Designing a minibinder against a YgiT-type zinc finger protein

A tyrosine sits in a loop near the N terminus of the target, offering a binder both an aromatic ring and a hydroxyl. The target is a YgiT-type zinc finger domain-containing protein from unclassified Candidatus Altiarchaeales, and the binder is a 93-residue miniprotein.

Target sequence: MKTCYSCKGNVVRKKINIEINGVVVQDVEAEVCERCGEEYFNTRTATFIQNVARFVEKEKAQVMATPVSA

Starting binder: HLSKEEIIEKMKEIAREIVRKDLRDEVERNGGLIEVEVVKDESDSLIVRVEMLVYIGGRLMVRMNFSFNRRSKRGYVFVTYDDPVKILPFTLN

Structure prediction before any mutation:
Amino acid sequence: MKTCYSCKGNVVRKKINIEINGVVVQDVEAEVCERCGEEYFNTRTATFIQNVARFVEKEKAQVMATPVSA
Amino acid sequence: HLSKEEIIEKMKEIAREIVRKDLRDEVERNGGLIEVEVVKDESDSLIVRVEMLVYIGGRLMVRMNFSFNRRSKRGYVFVTYDDPVKILPFTLN
Repeated sequence: MKTCYSCKGNVVRKKINIEINGVVVQDVEAEVCERCGEEYFNTRTATFIQNVARFVEKEKAQVMATPVSA
Repeated sequence: HLSKEEIIEKMKEIAREIVRKDLRDEVERNGGLIEVEVVKDESDSLIVRVEMLVYIGGRLMVRMNFSFNRRSKRGYVFVTYDDPVKILPFTLN
């Protein structure tokens, strides 16, 4: 992509950390708008992040439904 | 307590707001009309999870994957244009 969808500013490729569902995914390649800071990911990277988010959701659901052992 | 259907309707409104911001020129050229179609529903009792297709002028413009946790009242949406994906957090009521 050449310009930001939100503000038409230039995007630059850099590595960032992204938090999803309370988990930080480190060193993720992204294109970041230098004007507004909006962060964009390619499909492969976004799929990985989504899988992390879904995994965390399942772990939280299982913990909440299972009695905590003393 | 929001029903699944109420949550989905709120998600559709979020989808329209995103598109009005990011694709403003296209929306205006088409009279402000934004069509949202739910094409996948993978919800369970805790998580409302749907995929939406968003059309402007009959053309598919954006694919959105919503996930909302009924317990935490927090969610996120993956907004996919041609190739780039934007990931946005949100909360409901």

That tyrosine is Tyr5. From there the site runs across a strand carrying Glu38, Tyr40 and Phe41, through a hydrophobic patch formed by Ile18, Ile20, Ala46 and Ile49, and along a helix to Arg54 and Glu57. The binder's fifth strand lies against the target strand, with a backbone hydrogen bond from binder Val85 to target Phe41. All structures here are predictions, and every effect on binding is computed from them rather than measured. Each mutant is made from the current lead, initially the starting binder, and compared with it.

F78L underperforms in silico. Binder Phe78, on the fourth strand, rests against target Ile20, Ala46, Ile49 and Gln50, and with leucine there the complex cannot be modelled reliably. Leucine is still hydrophobic, but probably covers too little of this broad patch.

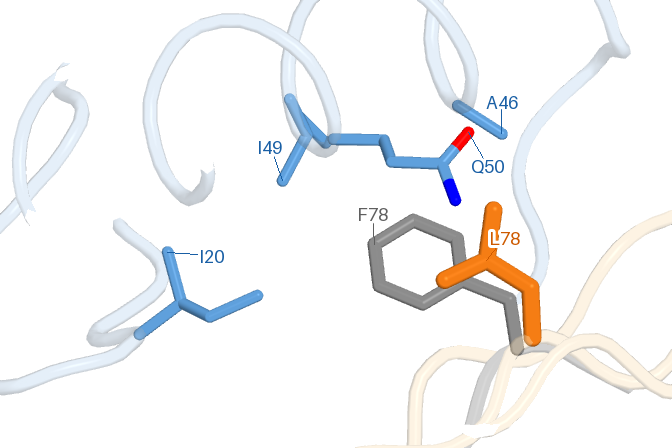
F78L beside target Ile20, Ala46, Ile49 and Gln50, with the old side chain in gray, the new one in orange and target residues in blue. These views use one predicted model apiece and draw its polar contacts as dashes; the discussion ignores those that don't recur across predictions.

I87V is predicted to be damaging. On the binder's fifth strand, Ile87 fits among target Ile18, Phe41 and Ile49. Valine is only one carbon smaller, yet the binder's placement becomes uncertain, which suggests that this hydrophobic spot needs to be well filled.

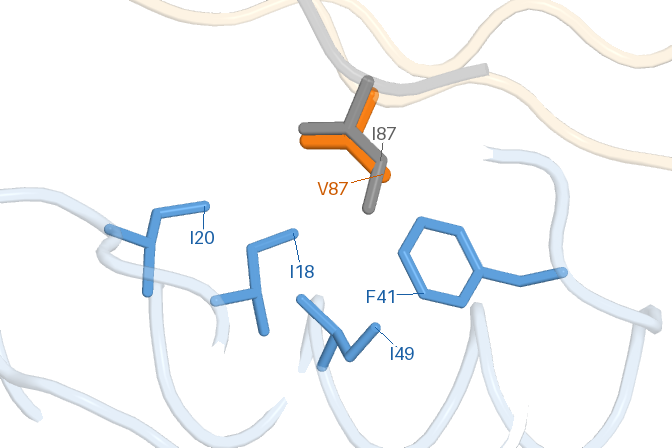
I87V with target Ile18, Ile20, Phe41 and Ile49.

K86Y underperforms badly in silico. Binder Lys86, on the same strand, lies along target Glu38 and Tyr40, forming a salt bridge with Glu38 and a hydrogen bond to Ser6. The mutant has no dependable model, but the loss of positive charge is a likely cause.

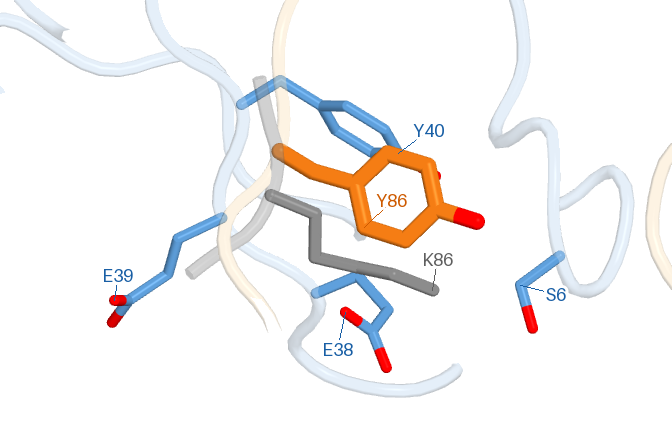
K86Y with target Ser6, Glu38, Glu39 and Tyr40.

I47K is predicted to be tolerated, with no real gain or loss. Ile47, on the binder's second strand, leans against target Glu57. A lysine could in principle pair with that carboxylate, but it only grazes it, and the current lead keeps its isoleucine.

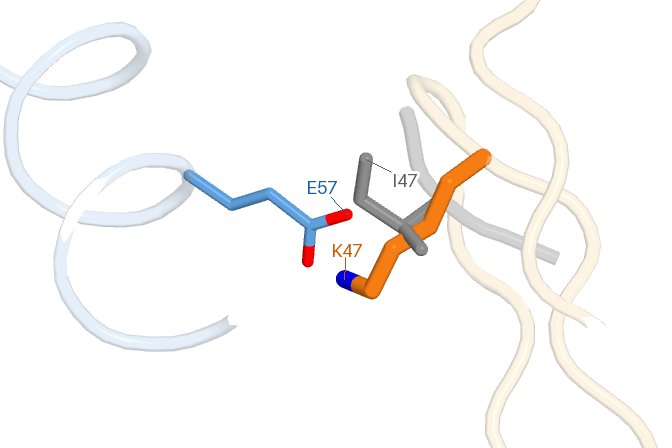
I47K with target Glu57.

R49K underperforms the current lead in silico. Binder Arg49, also on the second strand, forms a salt bridge with target Glu57 while lying against the like-charged Arg54. Lysine preserves the charge but leaves the docking uncertain, so arginine's reach or its flat guanidinium group may matter.

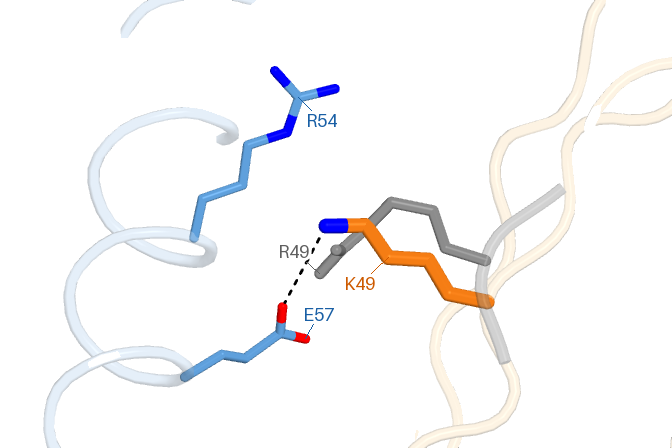
R49K with target Arg54 and Glu57.

Reversing that charge with R49E is predicted to be damaging. Glutamate would relieve the repulsion from target Arg54, but it would also put an acid beside target Glu57 in place of a salt bridge. No reliable complex emerges, so this trade remains an inference.

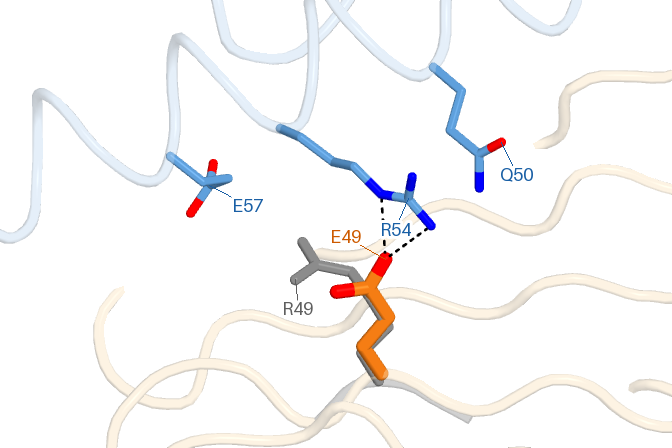
R49E with target Gln50, Arg54 and Glu57.

D22L, in the binder's first helix, underperforms in silico. Asp22 touches target Tyr5 and hydrogen-bonds to Ser6. A leucine side chain cannot make that bond, which may be why the mutant finds no well-defined position on the target.

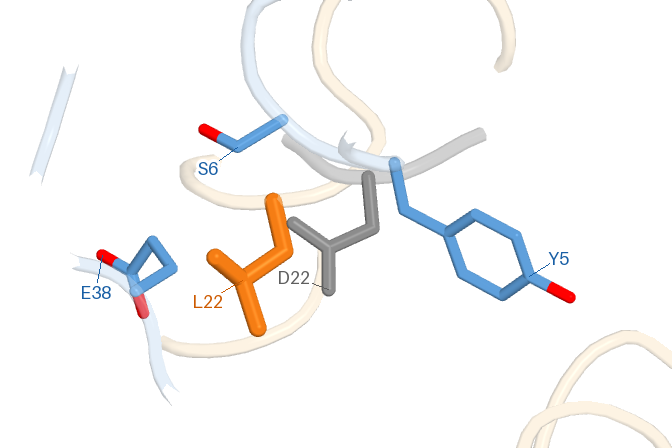
D22L with target Tyr5, Ser6 and Glu38.

Y81F is predicted to be strongly advantageous and becomes the current lead. This binder loop residue sits against target Tyr5 both before and after losing its hydroxyl, so the contacts do not explain the gain. One possibility is that the hydroxyl is partly buried without a good partner, a cost phenylalanine avoids.

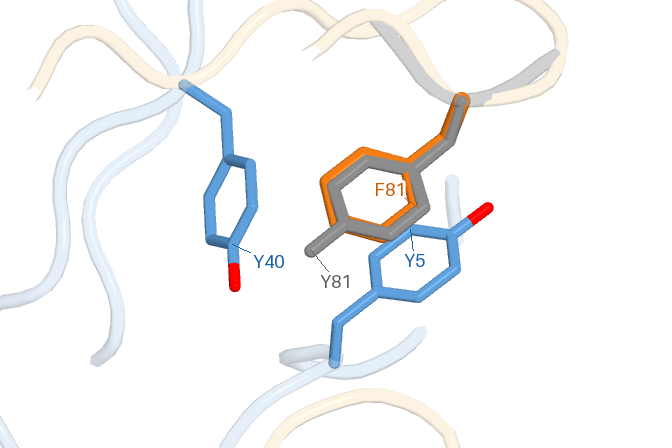
Y81F with target Tyr5 and Tyr40.

Y76M underperforms the new lead in silico. Tyr76, on the binder's fourth strand, covers target Ile20 and Ala53. Methionine only brushes them, and binder Phe78 loses its own contact with Ile20. A rigid ring seems to hold this part of the interface together better than a flexible chain.

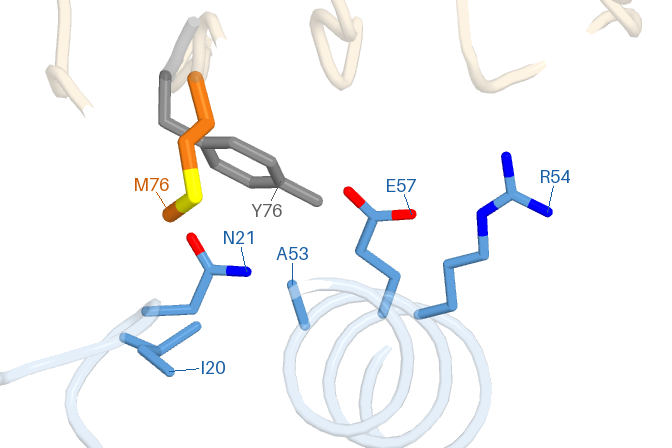
Y76M with target Ile20, Asn21, Ala53, Arg54 and Glu57.

At the same position, Y76R is predicted to be severely damaging. Arginine scarcely reaches target Ile20 and no longer meets Ala53. Binder Phe78 again parts from Ile20, and binder Lys86 loses its salt bridge to target Glu38. A flexible side chain that is also charged appears to suit this nonpolar surface still less.

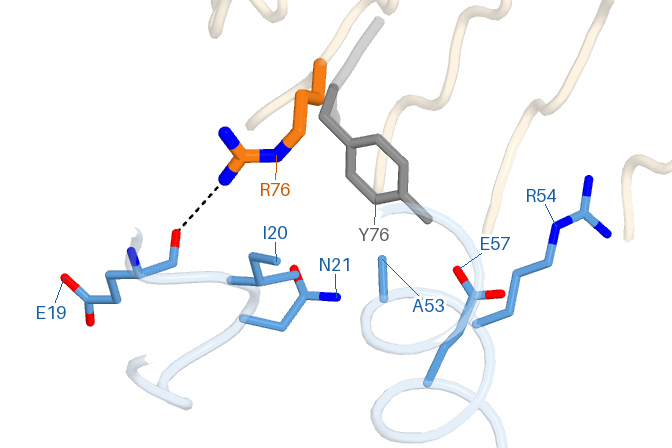
Y76R with target Glu19, Ile20, Asn21, Ala53, Arg54 and Glu57.

K86E underperforms by a wide margin in silico. It replaces the binder lysine that engages target Ser6, Glu38 and Tyr40, and the resulting complex is too uncertain to interpret. Repulsion from Glu38 is plausible, and together with K86Y the result points to a need for positive charge here.

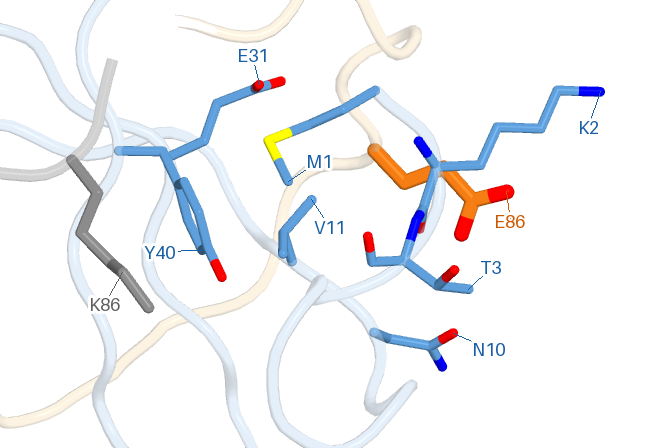
K86E laid onto the earlier design's pose, with target Met1, Lys2, Thr3, Asn10, Val11, Glu31 and Tyr40.

D83T is predicted to be highly damaging. Asp83, in the binder loop leading into the fifth strand, has a backbone hydrogen bond with target Thr43, whereas the mutant cannot be placed with confidence. That contact alone does not explain so large an effect, though a β-branched threonine might distort the loop.

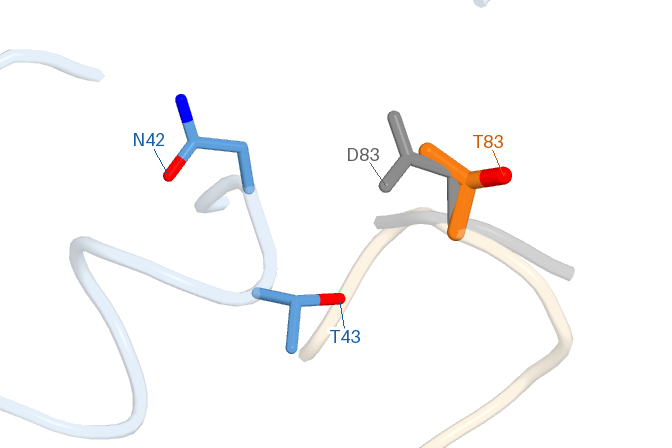
D83T with target Asn42 and Thr43.

I87V, now made alongside Phe81, underperforms heavily in silico. As before, shortening the binder side chain that meets target Ile18, Phe41 and Ile49 leaves no trustworthy model. Seeing this in two backgrounds strengthens the case that the full bulk of isoleucine is needed.

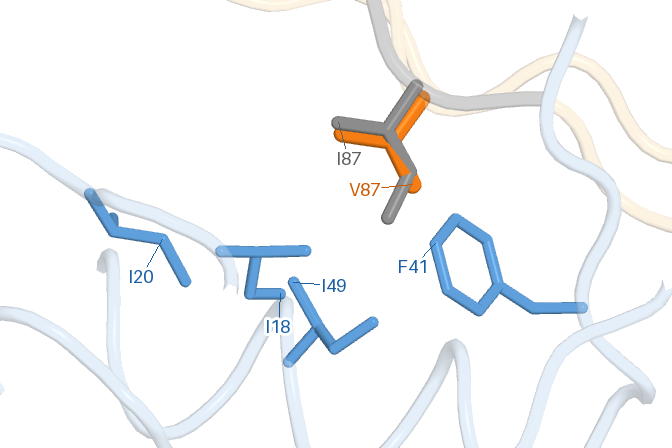
I87V with target Ile18, Ile20, Phe41 and Ile49.

L88E is predicted to be very damaging. Leu88, on the binder's fifth strand, makes only glancing contact with target Glu38, but the change brings two negative charges close together. Repulsion is the likely cause, a reminder that a position with little direct contact can still be sensitive to charge.

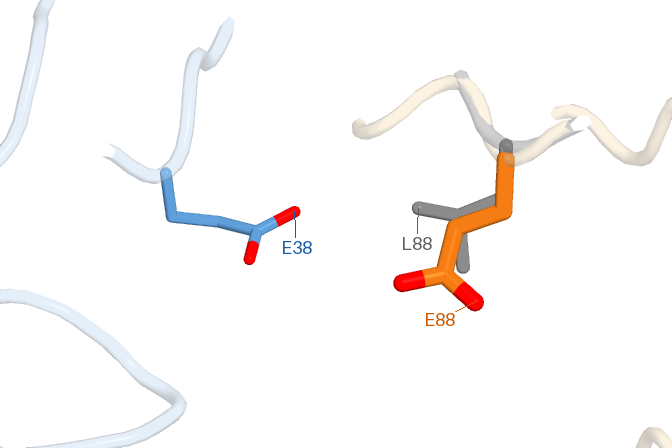
L88E with target Glu38.

T80W outperforms the current lead in silico and is carried forward with Y81F. Thr80, on the binder's fourth strand, has no consistent contact with the target, while tryptophan reaches Thr43 and Ala46 on the target helix. Elsewhere, binder Lys21 comes against target Ser6 and binder Lys86 loses its close packing with Glu38. The gain probably comes from the indole covering surface that threonine cannot reach.

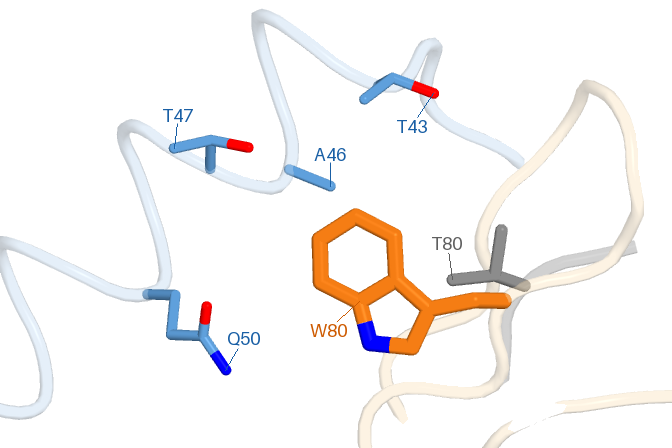
T80W with target Thr43, Ala46, Thr47 and Gln50.

F81R underperforms sharply in silico. Arginine still lies against target Tyr5, but binder Asp22 and Leu23 both lose that ring, and binder Lys86 loses its hydrogen bond to target Ser6. New contacts do not compensate, among them a salt bridge from binder Lys21 to target Glu38 and packing of binder Asp83 against target Asn42. The cluster around Tyr5 appears to work best with a nonpolar ring at position 81.

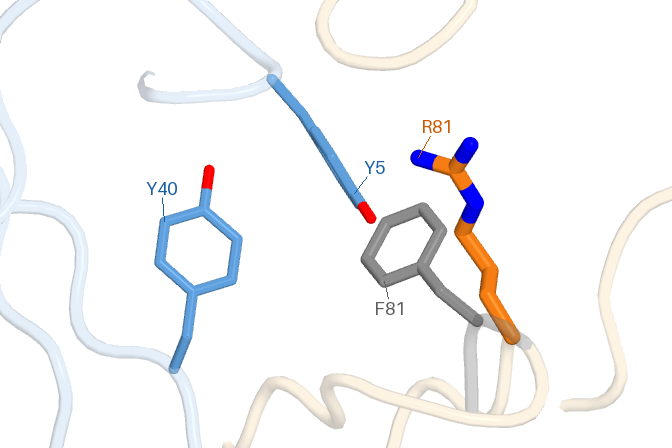
F81R with target Tyr5 and Tyr40.

F78G is predicted to be severely damaging. Without its ring, this binder position gives up target Ile20, Ala46 and Ile49 and hardly meets Gln50. Binder Ile87 picks up Ala46 but loses Ile18, and the links from binder Glu42 to target Arg54 and from binder Tyr76 to target Glu57 disappear. Taken with F78L, this suggests that the ring seats much of the surrounding interface.

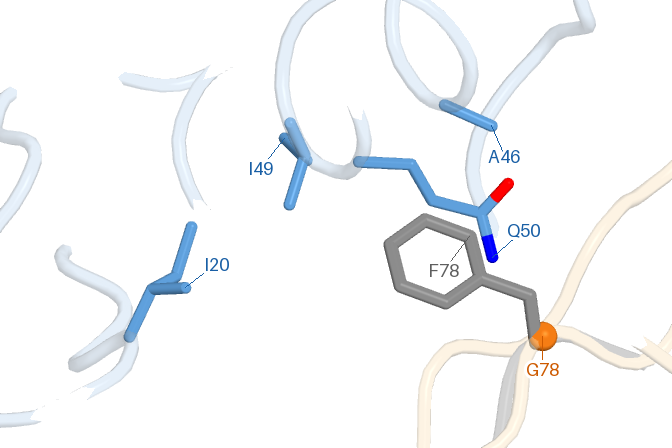
F78G with target Ile20, Ala46, Ile49 and Gln50.

R49E, this time with Trp80 and Phe81 present, underperforms in silico. The glutamate does form a salt bridge with target Arg54, but binder Glu42 loses its own bridge to that residue. Target Glu57 meanwhile loses both the Arg49 salt bridge and the hydrogen bond from binder Tyr76. Added packing, including binder Leu46 on target Ala61 and binder Ile47 on Glu57, apparently cannot make up for these polar losses.

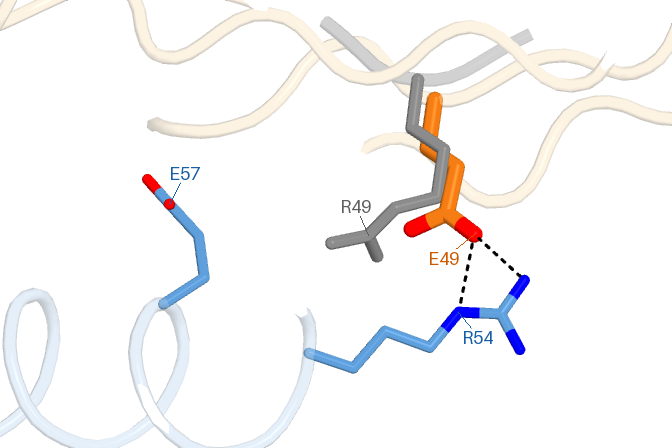
R49E with target Arg54 and Glu57.

P84A is predicted to be advantageous and is kept. In the binder loop, Pro84 touches target Met1, Tyr5 and Tyr40. Alanine retains Met1 and Tyr40 but releases Tyr5, which now hydrogen-bonds to binder Asp83. Asp83 also meets Met1, and binder Lys86 regains its packing against target Glu38. Removing the proline ring may give the loop the room or freedom to make these contacts.

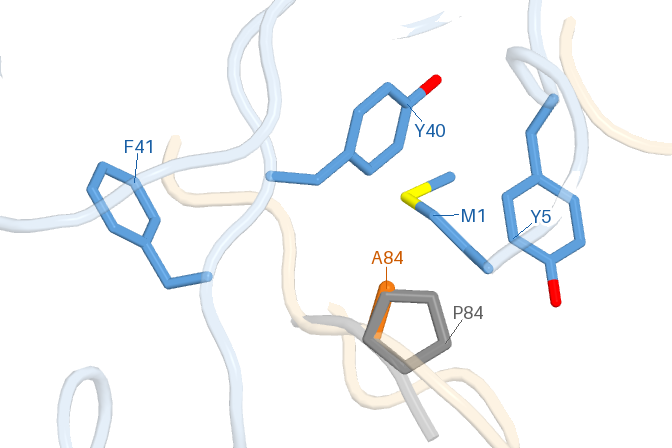
P84A with target Met1, Tyr5, Tyr40 and Phe41.

The best design overall combines T80W, Y81F and P84A. It far outperforms the starting binder in silico, and its interface is predicted with confidence.

Final binder: HLSKEEIIEKMKEIAREIVRKDLRDEVERNGGLIEVEVVKDESDSLIVRVEMLVYIGGRLMVRMNFSFNRRSKRGYVFVWFDDAVKILPFTLN

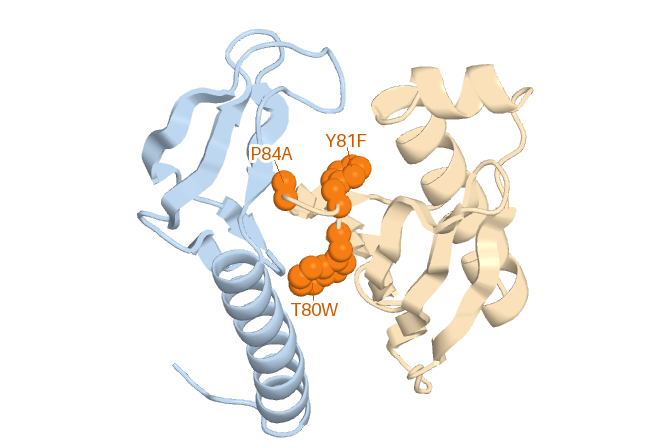
The whole final complex, with the target in pale blue, the binder in pale orange and the side chains that differ from the start as orange spheres.

The predictions favor a binder that covers the target's hydrophobic patch and adjoining helix with large side chains: Tyr76 over target Ile20 and Ala53, Phe78 over Ile20, Ala46 and Ile49, Trp80 over Thr43 and Ala46, and Ile87 against Ile18, Phe41 and Ile49, beside the backbone pairing made by binder Val85. Around target Tyr5, they favor phenylalanine at binder position 81, alanine at 84, and hydrogen-bonding aspartates at 22 and 83. Target Glu38 and Glu57 are best met by positive partners, binder Lys86 and Arg49 respectively.

They disfavor smaller side chains at binder positions 78 and 87, flexible replacements for the ring at 76, a hydroxyl or positive charge at 81, and glutamate at 49, 86 or 88, where it would face one of the target's own acids.